# Ranked variants of a minibinder against a Bacteroidota thioredoxin-family protein

The target was a thiol-disulfide isomerase or thioredoxin from Bacteroidota.

Target sequence: MKNLLLTSLFLAFWSCNAQESESYVLKSVNYEELKSIIQKDDGKLYVVNFWATWCKPCIEELPHFMEVNELYKSDPNYKMILVSLDNVKAMDTKVKKFIESNHLNVDVYLLDDNKKMNEWIPATDKSWSGAIPATIFYKNKKKVHFQELQMTQYELEDIINENL

Starting minibinder sequence: QNGYGFILIAQFLMEEPMKEKLRKVVKDLGVSEEKLDDYITMFASSLSNKEIMKLLKKKNKEQEIVKRFREFVKEKIQ

The predicted pose of the binder on its target:
């Protein structure tokens, strides 16, 4: 009789946990589509990180980004977006598996526009060599910060606080 | 350090059929397959943007890459 009650409580807790769903995006885009997502005149600060599953320093910094995202995700004027530079063939395999295994609870877009790299890399920032990790911050369609290096949690918070 | 040439070659090396050819190289040399991605990124990082663009244009780029990657891994494990 006590064991049946404990089993029922476990099922109730399991059901509540299973009802938490992921509503986050994983989608391939070209650069014009990416711009329309991250460069909006809506008062939001967009924190945009370029990464790939094969980029070890990118992967090493992502826990810092996720911690910061937990701090700010409830602010309606803040949005974090990750942009994968993995090959589009890896989207439904390597990229999807990495997102699930590492609990990347943010929208992820795969930038599938290699033919125009000579255009979109300098358009993102004139100083950008194309090396990753790199992070760019947009507000009202304007770049407010760009960093071509790993970012610490403090650096992320400082930039976000300065521009919210 | 590594410009958009690095992105292009990393994508090429990390996808099939190229990655399987490189996996065979590390296996033949007694290197753990868990380290394959590390060796691929180290190899890609050792190439200048100019070298990468020349290499990717070659008709025999896969054979040339396998040869260079093998030499690179041999040097690193000694």
């Amino acid at each position: 009789m006590k064991n049946l009650l404990l089993t029922s409580l476990f099922l109730a807790f399991w059901s509540c946990n299973a009802q938490e769903s992921e509503s986050y995006v994983l989608k391939s885009v070209n650069y014009e589509e990416l711009k329309s997502i991250i460069q909006k005149d809506d008062g939001k600060l967009y924190v945009v990180n370029f990464w790939a599953t094969w980029c070890k320093p990118c992967i090493e910094e992502l826990p810092h980004f996720m911690e910061v995202n937990e701090l700010y995700k409830s602010d309606p004027n803040y949005k974090m977006i990750l942009v994968s530079l993995d090959n589009v063939k890896a989207m439904d395999t390597k990229v999807k598996k990495f997102i699930e295994s590492n609990h990347l609870n943010v929208d992820v877009y795969l930038l599938d526009d290699n033919k125009k790299m000579n255009e979109w890399i300098p358009a993102t920032d004139k100083s950008w060599s194309g090396a990753i990790p790199a992070t760019i911050f947009y507000k009202n369609k304007k770049k407010v910060h760009f960093q071509e290096l790993q970012m610490t949690q403090y650096e992320l918070e400082d930039i976000i606080n300065e521009n919210l | 350090q590594n410009g958009y040439g690095f992105i292009l070659i990393a994508q090429f090396l990390m996808e099939e059929p190229m990655k399987e050819k490189l996996r065979k190289v590390v296996k033949d040399l007694g290197v753990s397959e868990e380290k394959l991605d590390d060796y691929i990124t180290m190899f890609a990082s050792s190439l200048s943007n100019k070298e990468i663009m020349k290499l990717l244009k070659k008709k025999n780029k896969e054979q040339e890459i396998v040869k260079r990657f093998r030499e690179f891994v041999k040097e690193k494990i000694q």

All structures and binding effects described here were predicted by computation, not measured experimentally.

## Round 1: Thr41Phe

Thr41, in helix 3 of the binder, only grazed target Trp54. Thr41Phe ranked about level with the starting design, which remained the reference. The phenyl ring lay against target Trp54, Cys55 and Pro57, but this added contact brought no evident benefit.

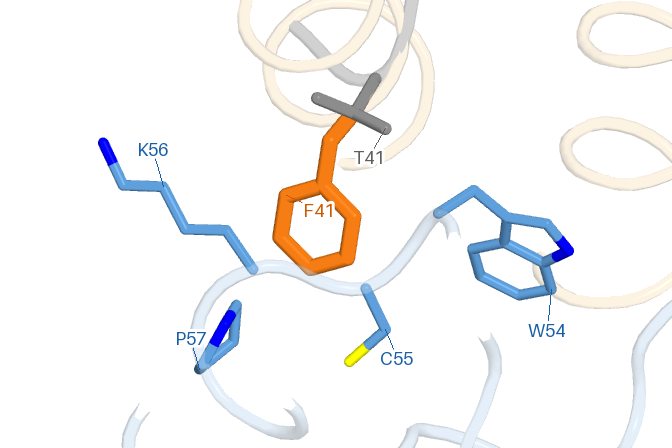
Thr41Phe is shown with the old side chain in gray, the new one in orange, and target Trp54, Cys55, Lys56 and Pro57 in blue. Only one of the repeated predictions is pictured each time, with dashes for its possible hydrogen bonds; the text goes by what most predictions agree on, which may be fewer bonds.

## Round 2: Ile7His/Lys19Phe

Binder Ile7, in helix 1, rested against target Leu85, Met117 and Gly130, while Lys19, in helix 2, lay near the like charge of target Lys94. Predicted affinity decreased sharply with Ile7His/Lys19Phe, and the pair was discarded. No reliable binding pose emerged. A polar imidazole probably suited the nonpolar patch poorly, although the two mutations were not separated.

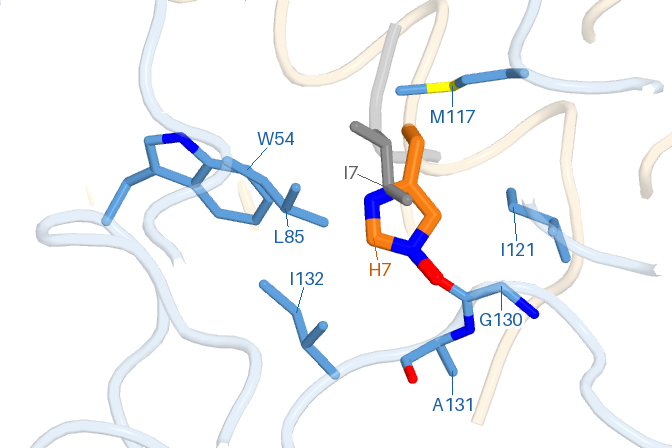
Ile7His is shown among target residues including Leu85, Met117 and Gly130.

## Round 3: Asn2Pro

Asn2, in the binder's N-terminal loop, made marginal contact with target Ser129. Asn2Pro left predicted affinity essentially unchanged and was not kept. Proline brushed target Ile121, Trp128 and Ser129, and elsewhere binder Glu15 gained a salt bridge to target Lys94. Position 2 appeared too peripheral to matter much.

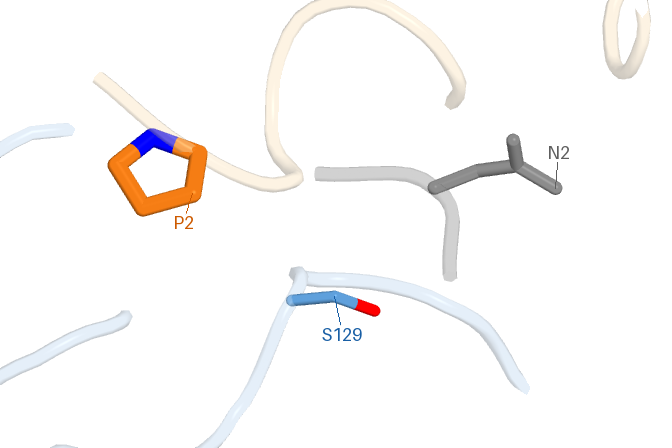
Asn2Pro is shown beside target Ser129, with the old binder superimposed on the new pose.

## Round 4: Asn2Phe/Lys19Glu

Asn2Phe/Lys19Glu enlarged the binder residue skirting target Ser129 and reversed the charge facing target Lys94. The variant ranked alongside the reference, which was retained. Phe2 contacted target Ala131 and made a backbone hydrogen bond to Ser129, and Glu19 formed a salt bridge with Lys94. Binder Ile7, however, lost contact with target Leu85, so gains and losses may have cancelled.

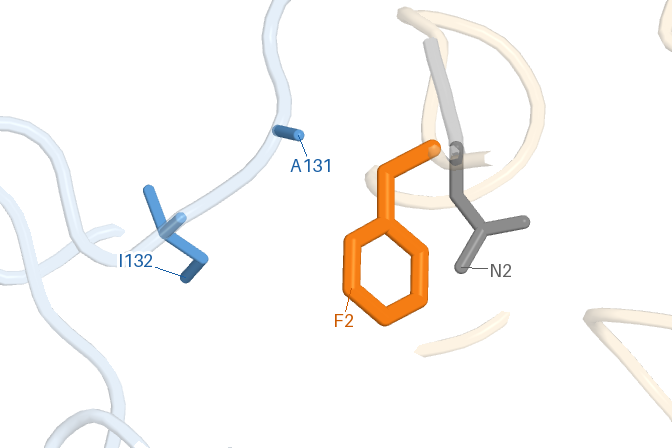
Asn2Phe is shown with target Ala131 and Ile132.

## Round 5: Gln11Tyr/Glu15Ile

Gln11, in binder helix 1, hydrogen-bonded to target Asn114 and the backbone of Leu85, and lay against Asp86 and Asn87. Glu15, in the following binder loop, also contacted Asn87. Gln11Tyr/Glu15Ile ranked far lower and was dropped. The complex could not be modelled with confidence. A bulky tyrosine was unlikely to reproduce the hydrogen bonds of glutamine, but Ile15 may also have contributed.

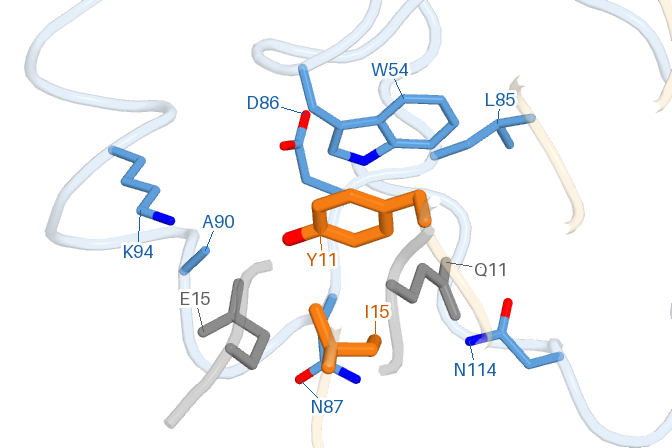
Gln11Tyr/Glu15Ile is shown near target Leu85, Asp86, Asn87, Lys94 and Asn114.

## Round 6: Tyr4Asn/Thr41Ile

Tyr4, in binder helix 1, leaned on the helical target residues Asn118 and Ile121, and binder Thr41 sat at the edge of target Trp54. Tyr4Asn/Thr41Ile made little difference to predicted affinity, and the reference stood. Asn4 contacted target Met117 and hydrogen-bonded to Asn118, while Ile41 settled against Trp54. These contacts may have offset the loss of the aromatic ring.

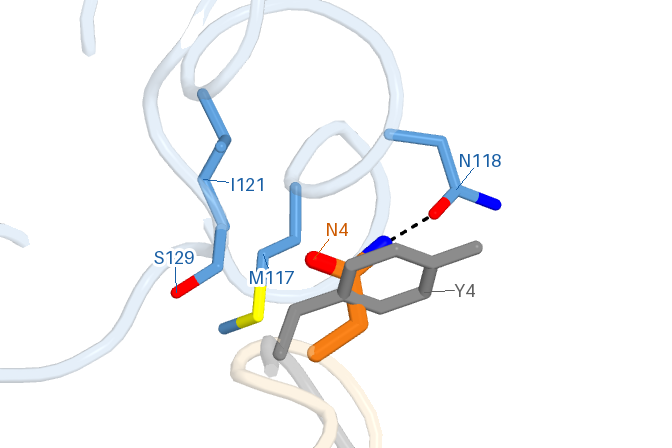
Tyr4Asn is shown with target Met117, Asn118, Ile121 and Ser129.

## Round 7: Met14Ser

Met14, at the end of binder helix 1, contacted target Trp54 and made a backbone hydrogen bond to target Lys94. Met14Ser ranked about the same as the reference and was not adopted. Serine preserved both interactions, suggesting that the long methionine side chain was dispensable.

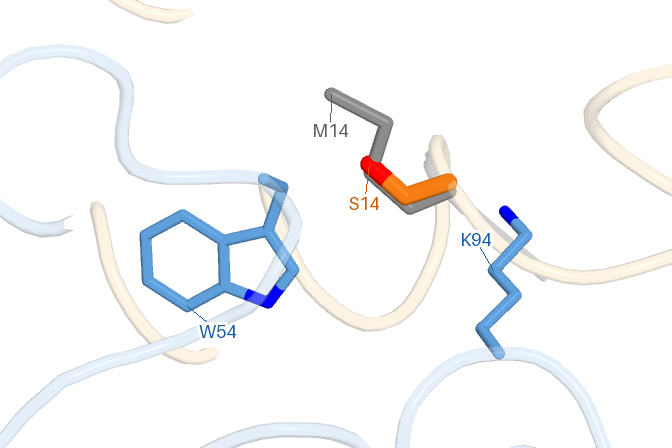
Met14Ser is shown with target Trp54 and Lys94.

## Round 8: Glu15Ala/Asp38His

Binder Glu15 lay against target Asn87, and Asp38, in helix 3, lightly touched target Lys56. With Glu15Ala/Asp38His, predicted affinity decreased, so the reference was kept. The pose was too uncertain to assign contacts. Reduced packing at position 15, removal of a negative charge near Lys56, or both could have been responsible.

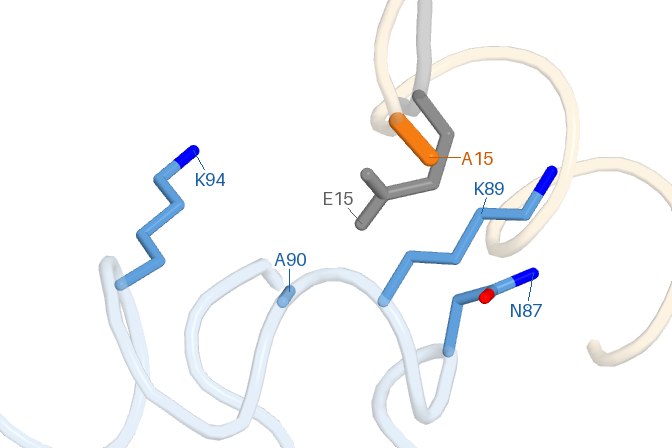
Glu15Ala is shown with target Asn87, Lys89, Ala90 and Lys94.

## Round 9: Glu15Val

Glu15Val replaced the binder's loop glutamate beside target Asn87 with a small, branched hydrophobic residue. Predicted affinity increased greatly, and the variant became the reference. Val15 contacted both Asn87 and Lys89 of the target. Binder Gln11 gained a backbone hydrogen bond to Asn87, and binder Asp37 gained a salt bridge to target Lys94, which lost its hydrogen bond to the binder's Met14 backbone.

Valine may have fitted this surface more snugly and helped the neighboring residues settle. Alanine and isoleucine had each been paired with another mutation, so their results could reflect either side-chain size or the accompanying change.

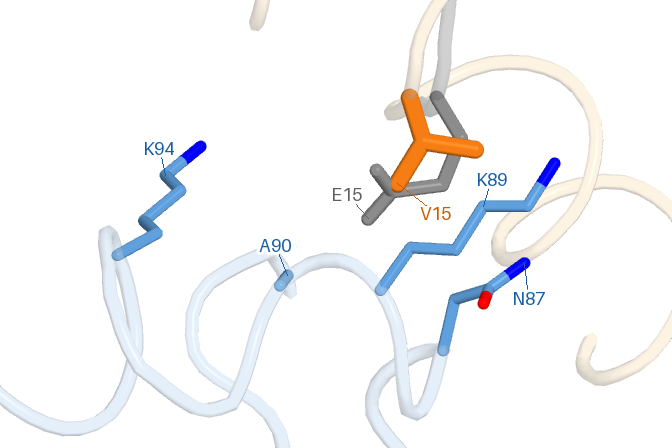
Glu15Val is shown with target Asn87, Lys89, Ala90 and Lys94.

## Round 10: Asp38Gln/Thr41Val

In the new reference, binder Asp38 formed a salt bridge with target Lys56, while Thr41 still just reached target Trp54. Asp38Gln/Thr41Val ranked lower and was set aside. Gln38 made no persistent target contact, and Val41 remained as marginal as threonine. The lost charge pair was the likelier cause, since earlier substitutions at position 41 had been tolerated.

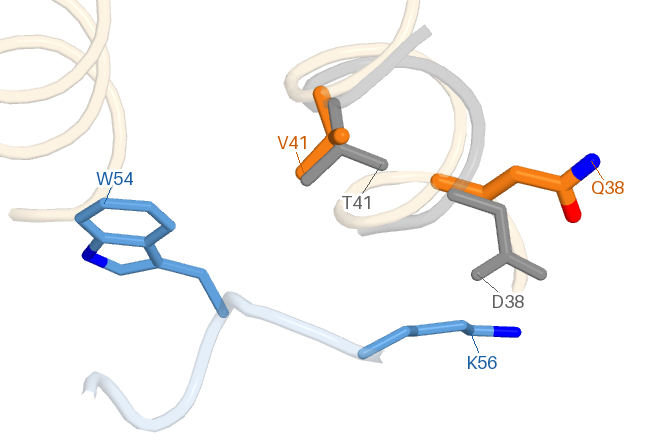
Asp38Gln/Thr41Val is shown beside target Trp54 and Lys56.

## Round 11: Tyr4Leu/Gln11Glu

Binder Tyr4 now contacted target Met117, Asn118, Ile121 and Ser129, with a hydrogen bond between its backbone and that of Ser129. Binder Gln11 lay along target Leu85, Asp86 and Asn87 and hydrogen-bonded to Leu85, Asn87 and Asn114. A large decrease in predicted affinity followed Tyr4Leu/Gln11Glu, and neither mutation was kept.

No dependable pose was obtained. Glutamate resembles glutamine in shape, but its carboxylate cannot donate a hydrogen bond and may have been repelled by target Asp86. A cost from losing the tyrosine could not be excluded.

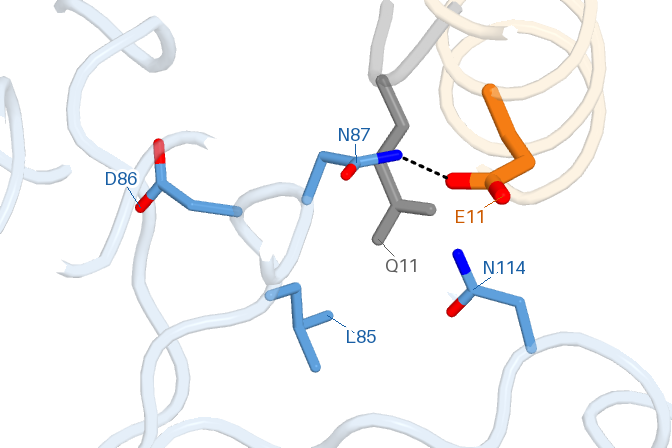
Gln11Glu is shown with target Leu85, Asp86, Asn87 and Asn114.

## Round 12: Asp38Lys

Asp38Lys reversed the charge of the binder residue paired with target Lys56. It ranked lower than the reference and was rejected. Lys38 found no stable partner on the target. This single mutation supported a preference for negative charge here, consistent with the histidine and glutamine variants.

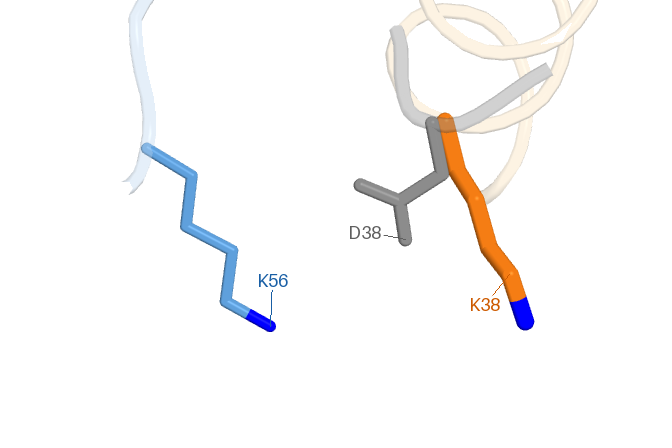
Asp38Lys is shown with target Lys56.

## Round 13: Gln1Ile/Phe6His

The binder's N-terminal Gln1 had no lasting target contact, whereas Phe6, in helix 1, rested on target Trp54. Predicted affinity held roughly steady with Gln1Ile/Phe6His, and the reference was unchanged. Ile1 likewise stayed unengaged, and His6 only skimmed Trp54. Close packing from position 6 therefore seemed to contribute little.

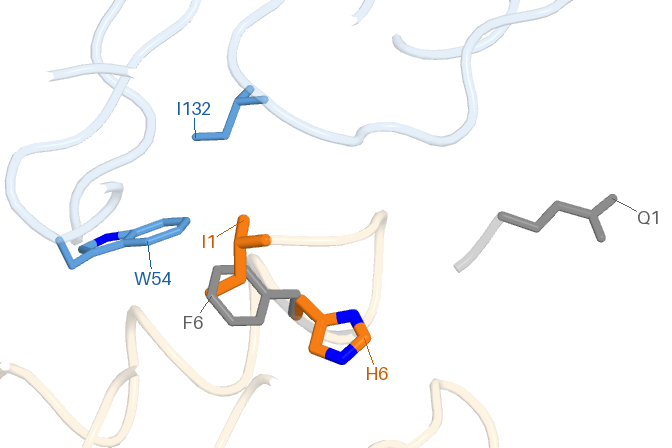
Gln1Ile/Phe6His is shown with target Trp54 and Ile132, with the old binder superimposed on the new pose.

## Round 14: Lys19Glu

Binder Lys19 still placed a positive charge near target Lys94. Introduced alone into the Val15 reference, Lys19Glu increased predicted affinity and was carried forward. Glu19 replaced binder Asp37 as the salt-bridge partner of Lys94, and the binder's Met14 backbone regained its hydrogen bond to that lysine.

Turning repulsion into attraction was the probable explanation. The same bridge had brought no net gain in round 4, where Asn2Phe was present and Val15 was absent, so its benefit apparently depended on the surrounding sequence.

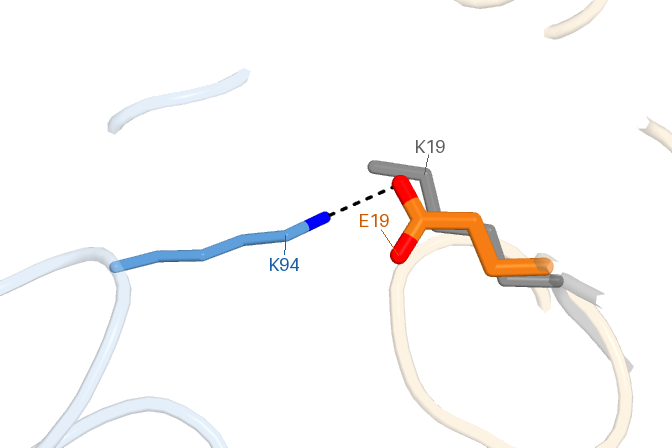
Lys19Glu is shown with target Lys94.

## Round 15: Ala10Met/Asp37Leu

Ala10, in binder helix 1, touched target Trp54, while Asp37, in helix 3, no longer had a consistent target contact. Ala10Met/Asp37Leu ranked higher and became the reference. Met10 lay against Trp54, and Leu37 against both Trp54 and target Lys56, although binder Met14 again lost its backbone hydrogen bond to target Lys94. The larger nonpolar side chains plausibly buried more of the indole ring, but their separate contributions were not resolved.

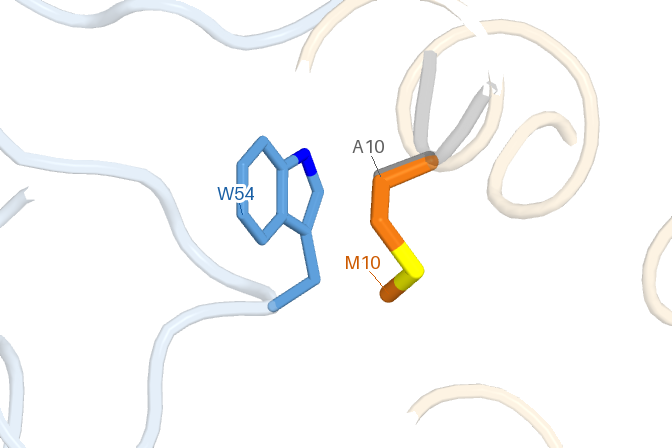
Ala10Met is shown with target Trp54.

## Final design and target preferences

The best design overall carried Ala10Met/Glu15Val/Lys19Glu/Asp37Leu. It ranked far higher than the starting design, and its interface was predicted with confidence.

Final minibinder sequence: QNGYGFILIMQFLMVEPMEEKLRKVVKDLGVSEEKLLDYITMFASSLSNKEIMKLLKKKNKEQEIVKRFREFVKEKIQ

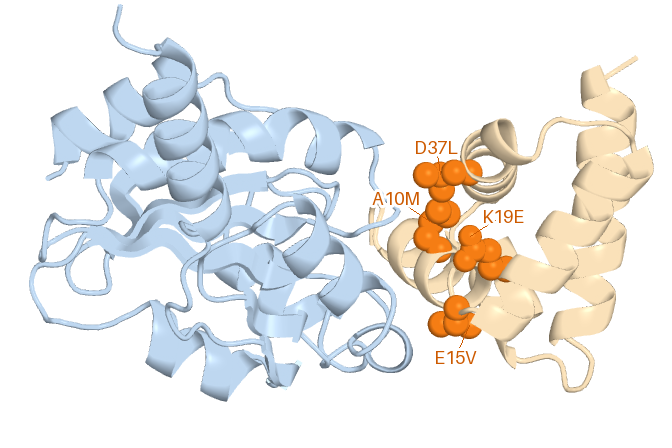
The final complex is shown with the target in pale blue, the binder in pale orange, and side chains that differ from the start as orange spheres.

The predictions favored a binder whose first helix supplied most of the interface. Its Ile7 and Leu8 provided nonpolar contact with target Met117, and Ile7 also reached Leu85. Binder Gln11 offered a neutral amide among target Leu85, Asp86, Asn87 and Asn114. Around this core, the preferred binder residues were a compact valine at position 15 against target Asn87 and the hydrophobic pair Met10 and Leu37 against target Trp54. Acidic side chains at binder positions 19 and 38 complemented target Lys94 and Lys56, respectively.

Binder positions 1, 2, 6, 14 and 41 accepted substitutions without predicted gain, as did position 4 with asparagine, so extra contacts alone were a poor guide. The predictions argued against removing or reversing the negative charge at position 38. On the evidence of paired mutations only, they also argued against histidine in place of Ile7 and against an aromatic or acidic replacement for Gln11.